The starting design was a 74-residue helical minibinder, set against a winged helix DNA-binding protein from Sphingomonas (the sequence used may be just one domain of that protein).

Target sequence: MQSPELRTRVDEALGRCLKAVLSDNPGVSTVTQFVRAELKARACRGQIFDTDLFRDPAWDMLLDLYDAHSAGRVISVSSLCIAANVPATTGLRYVAAMEREGLVSRRRDKSDHRRVLIEASPSALAGVERVALRFAQAT

Starting binder sequence: MNFAALFAGFSGALKFLLYQMFRIVFELYRREYRELEEDGGDPEEREELRRERDEVLENLLRRAREIARERRRQ

This is the structural model for those sequences.
Amino acid sequence: MQSPELRTRVDEALGRCLKAVLSDNPGVSTVTQFVRAELKARACRGQIFDTDLFRDPAWDMLLDLYDAHSAGRVISVSSLCIAANVPATTGLRYVAAMEREGLVSRRRDKSDHRRVLIEASPSALAGVERVALRFAQAT
Amino acid sequence: MNFAALFAGFSGALKFLLYQMFRIVFELYRREYRELEEDGGDPEEREELRRERDEVLENLLRRAREIARERRRQ
Repeated sequence: MQSPELRTRVDEALGRCLKAVLSDNPGVSTVTQFVRAELKARACRGQIFDTDLFRDPAWDMLLDLYDAHSAGRVISVSSLCIAANVPATTGLRYVAAMEREGLVSRRRDKSDHRRVLIEASPSALAGVERVALRFAQAT
Repeated sequence: MNFAALFAGFSGALKFLLYQMFRIVFELYRREYRELEEDGGDPEEREELRRERDEVLENLLRRAREIARERRRQ
């Protein structure tokens, strides 16, 4: 057996990812279902390869922001960095670059001035939808 | 690879996820295959790695079909 440990790691990661699909609420929109599936697949890759090299924090962040928007939830920058699995300094660099590109906007939380809130721009949300709809058409 | 035939009977986000998972597994085992070749692995070791990949993929499909059946019952 070349890699018994590898086989086990792969099977466990795939199993976790599939279980997460079973627990999803099927009542959410088709676009949101694809967004969540994409996030799960990307996390699964990191677990299987046991590396951060394949991370694309900007895309992961946009997907998370789309999901929050669809649920009516507000997200802080710190929460977004945790969800994207990047150190805060790295995450802040991505957020700044994304804001410069017009993909996100930040604002201070009026109820807690220590929090910075973040949301995707309307054009970024539309872009995520276009990508997800192309996947839906391909399946 | 004929994904349409492999994923017949799955729909929506589950089919999309399975497609992504297949790509991930193929990429992982392609890398393992290359590392084995660089270390001087013989043809039997390379064939065993390919068989292991196929077994992982078969197990994934089995699990996915169980999930699809469970969701139809709900």

Every structure and every gain or loss in binding described here was computed, and none was checked by experiment.

The binder met the target with its second and third helices. Along the second, A13 and F16 lay against target F34, while L17 and M21 covered a nonpolar stretch including target C17, L18 and V21. Farther along, binder I24 and L28 reached target I48, with L28 also touching F49. On the third helix, L60, I67 and E70 followed the strip formed by target L14, L18 and L22, and E55 made a salt bridge with target R7. Each variant was built on the best design so far, the current lead, and compared with it.

The first variant paired L28F with E32Y, and the model suggested it may bind far more weakly than the starting design. Both positions are on the binder's second helix, where L28 had nestled against target L6, I48 and F49, and E32 had touched target L6. The variant could not be placed on the target with confidence, so there were no new contacts to read. Two aromatic rings a helical turn apart may have been too bulky, but neither swap could be blamed individually.

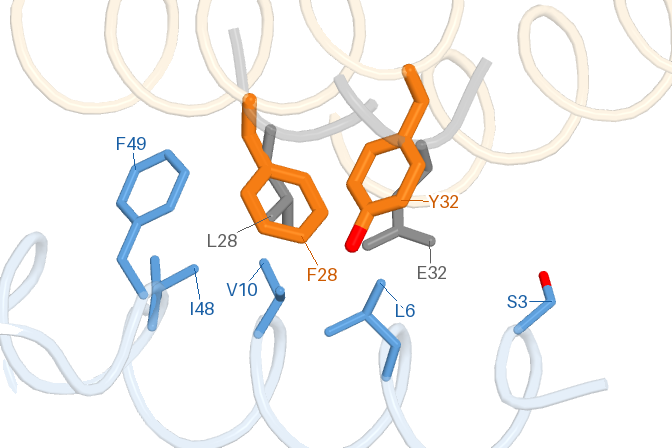
L28F and E32Y near target L6, I48 and F49, with old side chains in gray, new ones in orange and target residues in blue. These views use one predicted model apiece and draw its polar contacts as dashes; a bond that most other predictions lack is treated as absent in the text.

E27L with E70M presumably made for a poorer binder than the current lead. Position 27, on the second helix, touched target F49 before and after, and position 70, on the third, stayed against target L22. Greasier side chains might seem a natural fit for such neighbors, but they found no new partners, and the contacts left the decline unexplained.

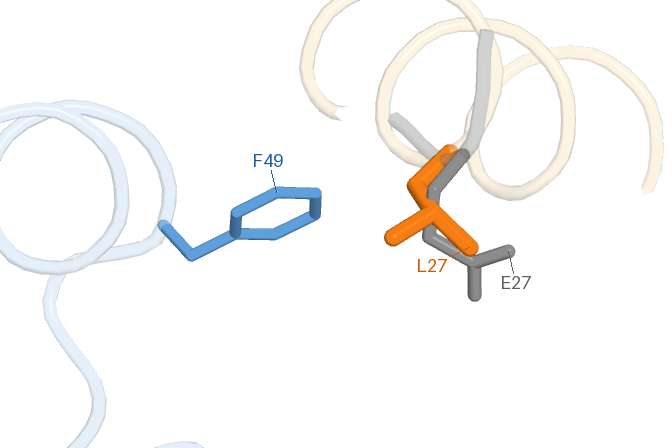
E27L beside target F49.

Next came F16Y, and predicted binding improved. The binder's phenylalanine had sat among target F34, A37, E38, F135 and T139. Tyrosine kept all of these but A37, and its hydroxyl formed a hydrogen bond with target E38. Elsewhere, a backbone hydrogen bond appeared between binder E45 and target Q2, while binder L17 left target V21. The likely lesson is that a nonpolar site with an acid at its edge suits a ring with a polar tip. This variant became the current lead.

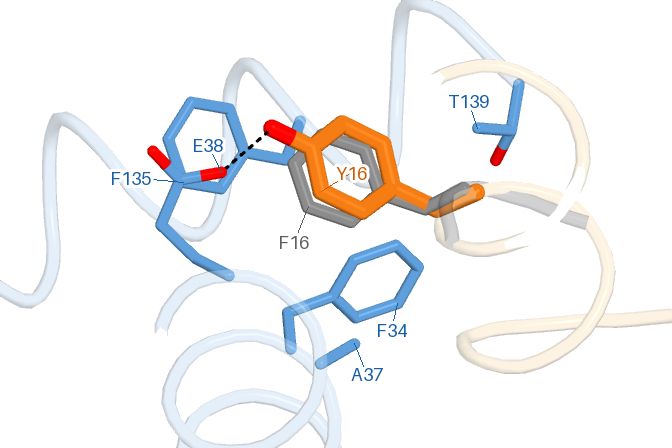
F16Y among target F34, A37, E38, F135 and T139.

L60H, on the third helix, was predicted to be severely detrimental to binding. Leucine had rested on target L14 and L18, and with histidine the model found no dependable arrangement for the complex. A polar ring is probably a poor substitute here, since burying it between leucines would leave its nitrogens without hydrogen-bonding partners.

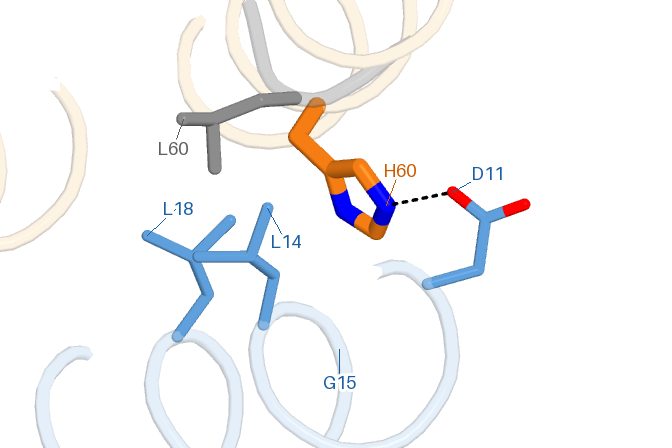
L60H facing target D11, L14, G15 and L18.

The swap L6R appeared to leave the binder about as potent as the current lead in the model. This position is on the binder's first helix, and neither leucine nor arginine kept up any contact with the target. That probably explains why so big a chemical change mattered so little. The swap was not kept.

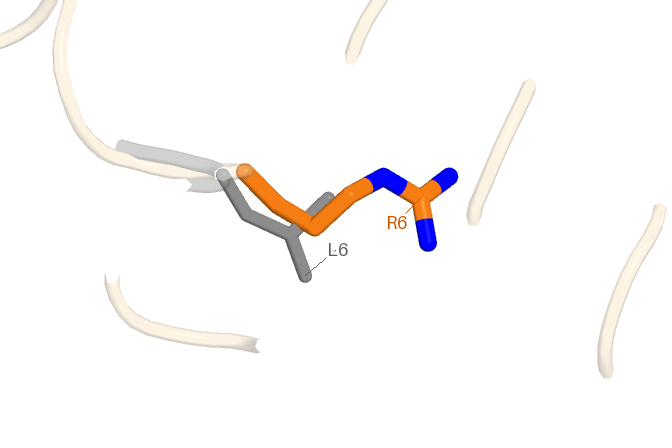
L6R on the binder, with no target residue near enough to be drawn.

Combining Y29W and E52K presumably left the binder far inferior to the current lead. Y29, on the second helix, had leaned on target L6, and E52, on the third, on target R7. No reliable pose emerged for the variant. Tryptophan needs more room than tyrosine, and lysine would put a positive charge beside an arginine, so either swap or both could have been responsible.

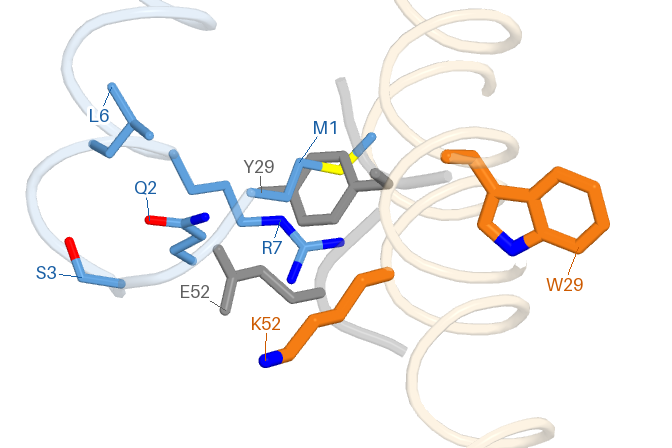
Y29W and E52K near the start of the target chain, including L6 and R7.

With R63Y, computed binding worsened sharply. In the current lead, this third-helix arginine donated a hydrogen bond to the backbone of target D11. With tyrosine, the binder's placement became uncertain. A stiff ring may be unable to reproduce the reach of arginine, and it also gives up a positive charge near an acidic residue.

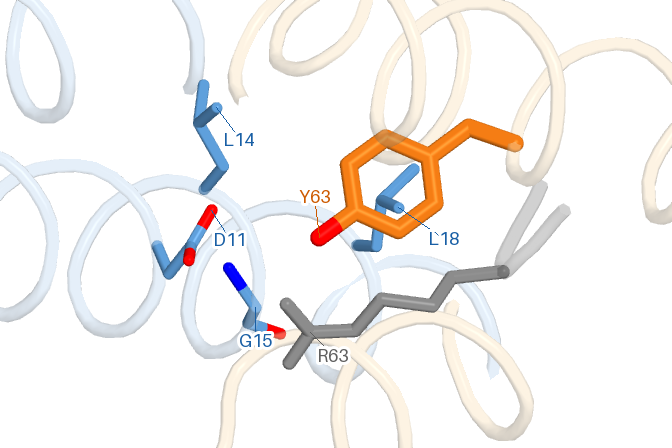
R63Y, laid onto the earlier design's pose, near target D11, L14, G15 and L18.

Applied together, Y19R and I67V were predicted to benefit binding. Y19, on the second helix, had had no lasting partner, and arginine only grazed target T139. On the third helix, valine kept isoleucine's contacts with target L18, V21 and L22. Elsewhere, binder E48 and R71 gained hydrogen bonds to the backbone of target M1 and D24, respectively, and R71 stopped packing against target V21. A smaller residue at 67 may have let the helix settle differently, but the credit could not be divided between the swaps. Both went into the new current lead.

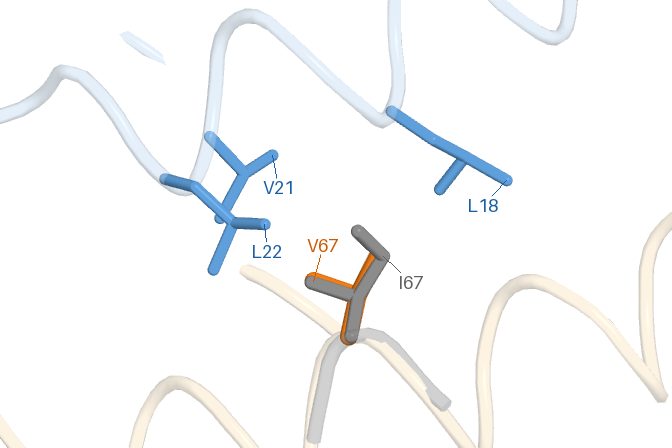
I67V against target L18, V21 and L22.

E32V seemed to render the binder no more and no less potent, by prediction, than the current lead. The second-helix glutamate had lain against target L6, which valine only just reached. Binder E52 gained a hydrogen bond to target S3, while binder E48 and L49 lost their links to target M1 and Q2. Close contact from position 32 was apparently dispensable. The current lead stayed as it was.

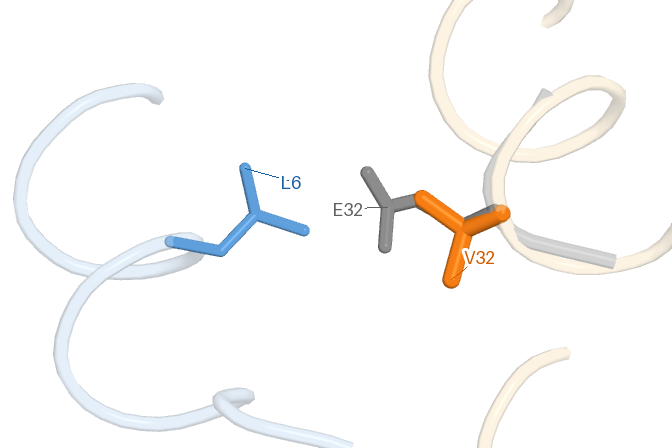
E32V next to target L6.

N59D presumably put the binder on par with the current lead. The third-helix asparagine had made no consistent contact, whereas aspartate formed a salt bridge with target R7. At the same time, binder E48 and R63 lost their hydrogen bonds to the backbone of target M1 and D11. Those losses may have offset the gain, or a second acid may have added little to an arginine already paired with binder E55. The swap was not carried forward.

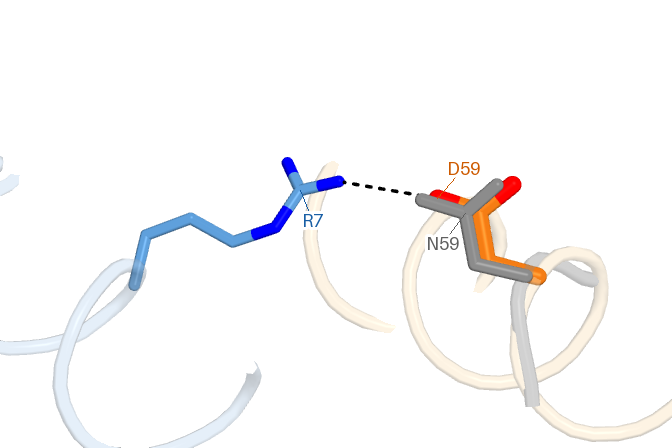
N59D beside target R7.

Then came E52M with Q74L, and modelled binding declined. Methionine kept the contact that binder E52 had made with target R7 and added one with target S3. At the binder's tail, Q74 had hydrogen-bonded to the backbone of target L22, a residue that leucine merely brushed. Binder L49 also lost target Q2. Removing an acid near an arginine and removing a hydrogen-bonding amide were both plausible costs, and the variant did not separate them.

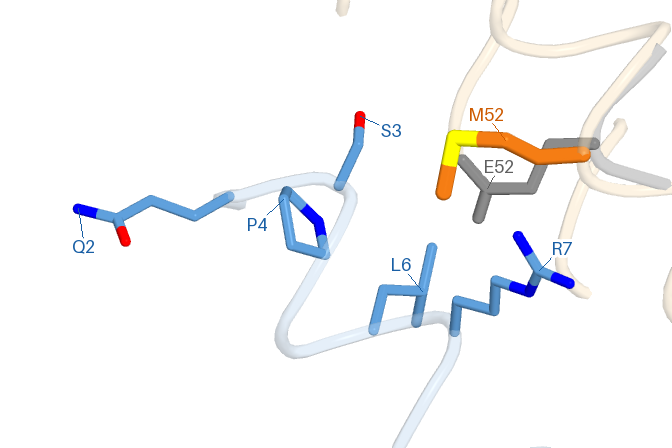
E52M near target Q2, S3, P4, L6 and R7.

The pair A13F and V67I was predicted to do major harm to binding. Binder A13 had fitted against target Q33 and F34, and V67 against target L18, V21 and L22. The model could not settle on a trustworthy complex. Isoleucine had been accommodated at 67 in earlier designs, which makes crowding by the much larger phenylalanine a reasonable suspicion, though A13F was never tested alone.

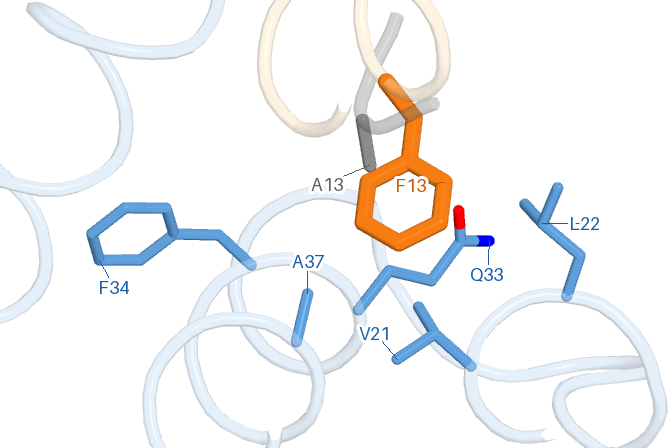
A13F near target V21, L22, Q33, F34 and A37.

According to the model, L14K may have made the binder much less potent than the current lead. The binder's second-helix leucine had only skimmed target L18 and V21. Lysine packed against V21 and formed a salt bridge with target D24, and binder I24 picked up target C44. However, binder L17 lost target C17, V67 lost target L18, and E48 lost its bond to target M1. One reading is that accommodating a charge at the edge of the nonpolar patch disturbed packing worth more than the new salt bridge.

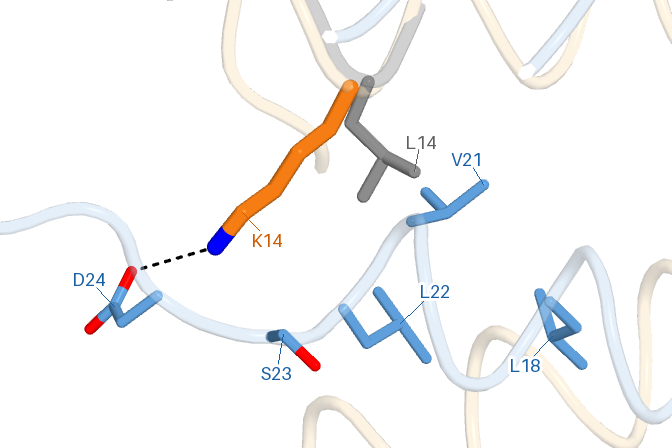
L14K alongside target L18, V21, L22 and D24.

In terms of predicted binding, E45T left the binder roughly level with the current lead. This third-helix glutamate had only a glancing contact with target Q2, and threonine had no stable contact at all. There was evidently little to lose at this fringe of the interface, and the swap was not adopted.

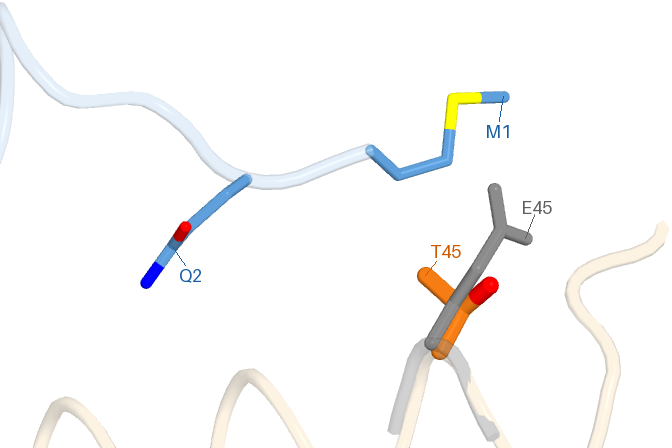
E45T near target M1 and Q2.

When E55Y and V67F were introduced on the third helix, computed binding fell steeply. Tyrosine still lay against target R7 but could not make glutamate's salt bridge. Phenylalanine touched target L22 while giving up valine's contacts with L18 and V21. Binder E52 gained packing with target S3 and R63 a salt bridge with target D11, but binder A13, L17 and E48 lost target F34, A37 and M1, respectively. Such scattered changes suggest that the binder shifted, although the share due to each swap remained unknown.

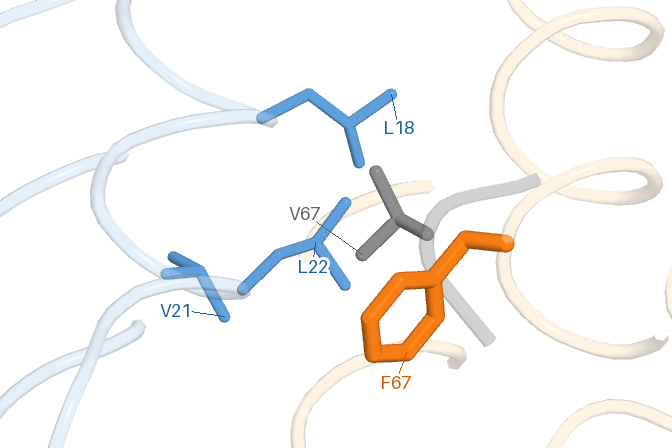
V67F by target L18, V21 and L22.

A64V was predicted to be detrimental to binding. The third-helix alanine had sat against target L18, yet the larger valine hardly touched it. Binder L14 gained target V21 and D24, and I24 gained target C44, but R71 lost its hold on target D24 and P26, and E48 its bond to M1. Valine's branched side chain may have nudged the helix out of a close fit. The current lead was unchanged.

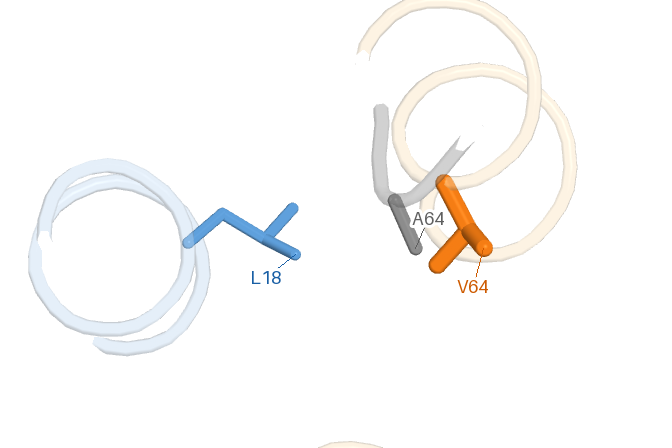
A64V opposite target L18.

The best design overall carried F16Y, Y19R and I67V. It was predicted to bind far better than the starting design, and its interface was modelled with confidence.

Final binder sequence: MNFAALFAGFSGALKYLLRQMFRIVFELYRREYRELEEDGGDPEEREELRRERDEVLENLLRRAREVARERRRQ

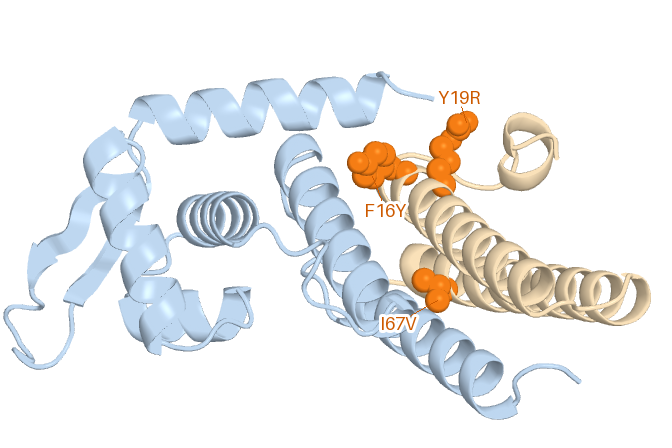
The whole final complex, with the target in pale blue, the binder in pale orange and the side chains that differ from the start as orange spheres.

For this target, the predictions favor a snug, mostly aliphatic surface over the strip of target L14, C17, L18, V21 and L22. The binder supplied it with L17, M21, V25, L60, A64 and V67, and the single swaps support leucine at 60, a small residue at 64 and leucine rather than lysine at nearby 14. Binder I24 and L28 provided similar cover around target I48 and F49. By target F34, the best design kept a small A13 and placed tyrosine at 16, where it could both pack and hydrogen-bond to target E38.

Around that core, the predictions favor keeping arginine at binder 63 for the backbone of target D11. The best design also paired binder E27 and E55 with target R45 and R7, and used R71 and Q74 to bond to the target backbone between V21 and D24. Binder positions 6, 32, 45 and 59 each tolerated the swap tried without benefiting. The predictions argue against putting polar or charged groups on the leucine strip, and against trading packing for an extra salt bridge. They also counsel caution with bulk, since every variant that put a new or larger aromatic ring at the interface did much worse, apart from the modest step from phenylalanine to tyrosine.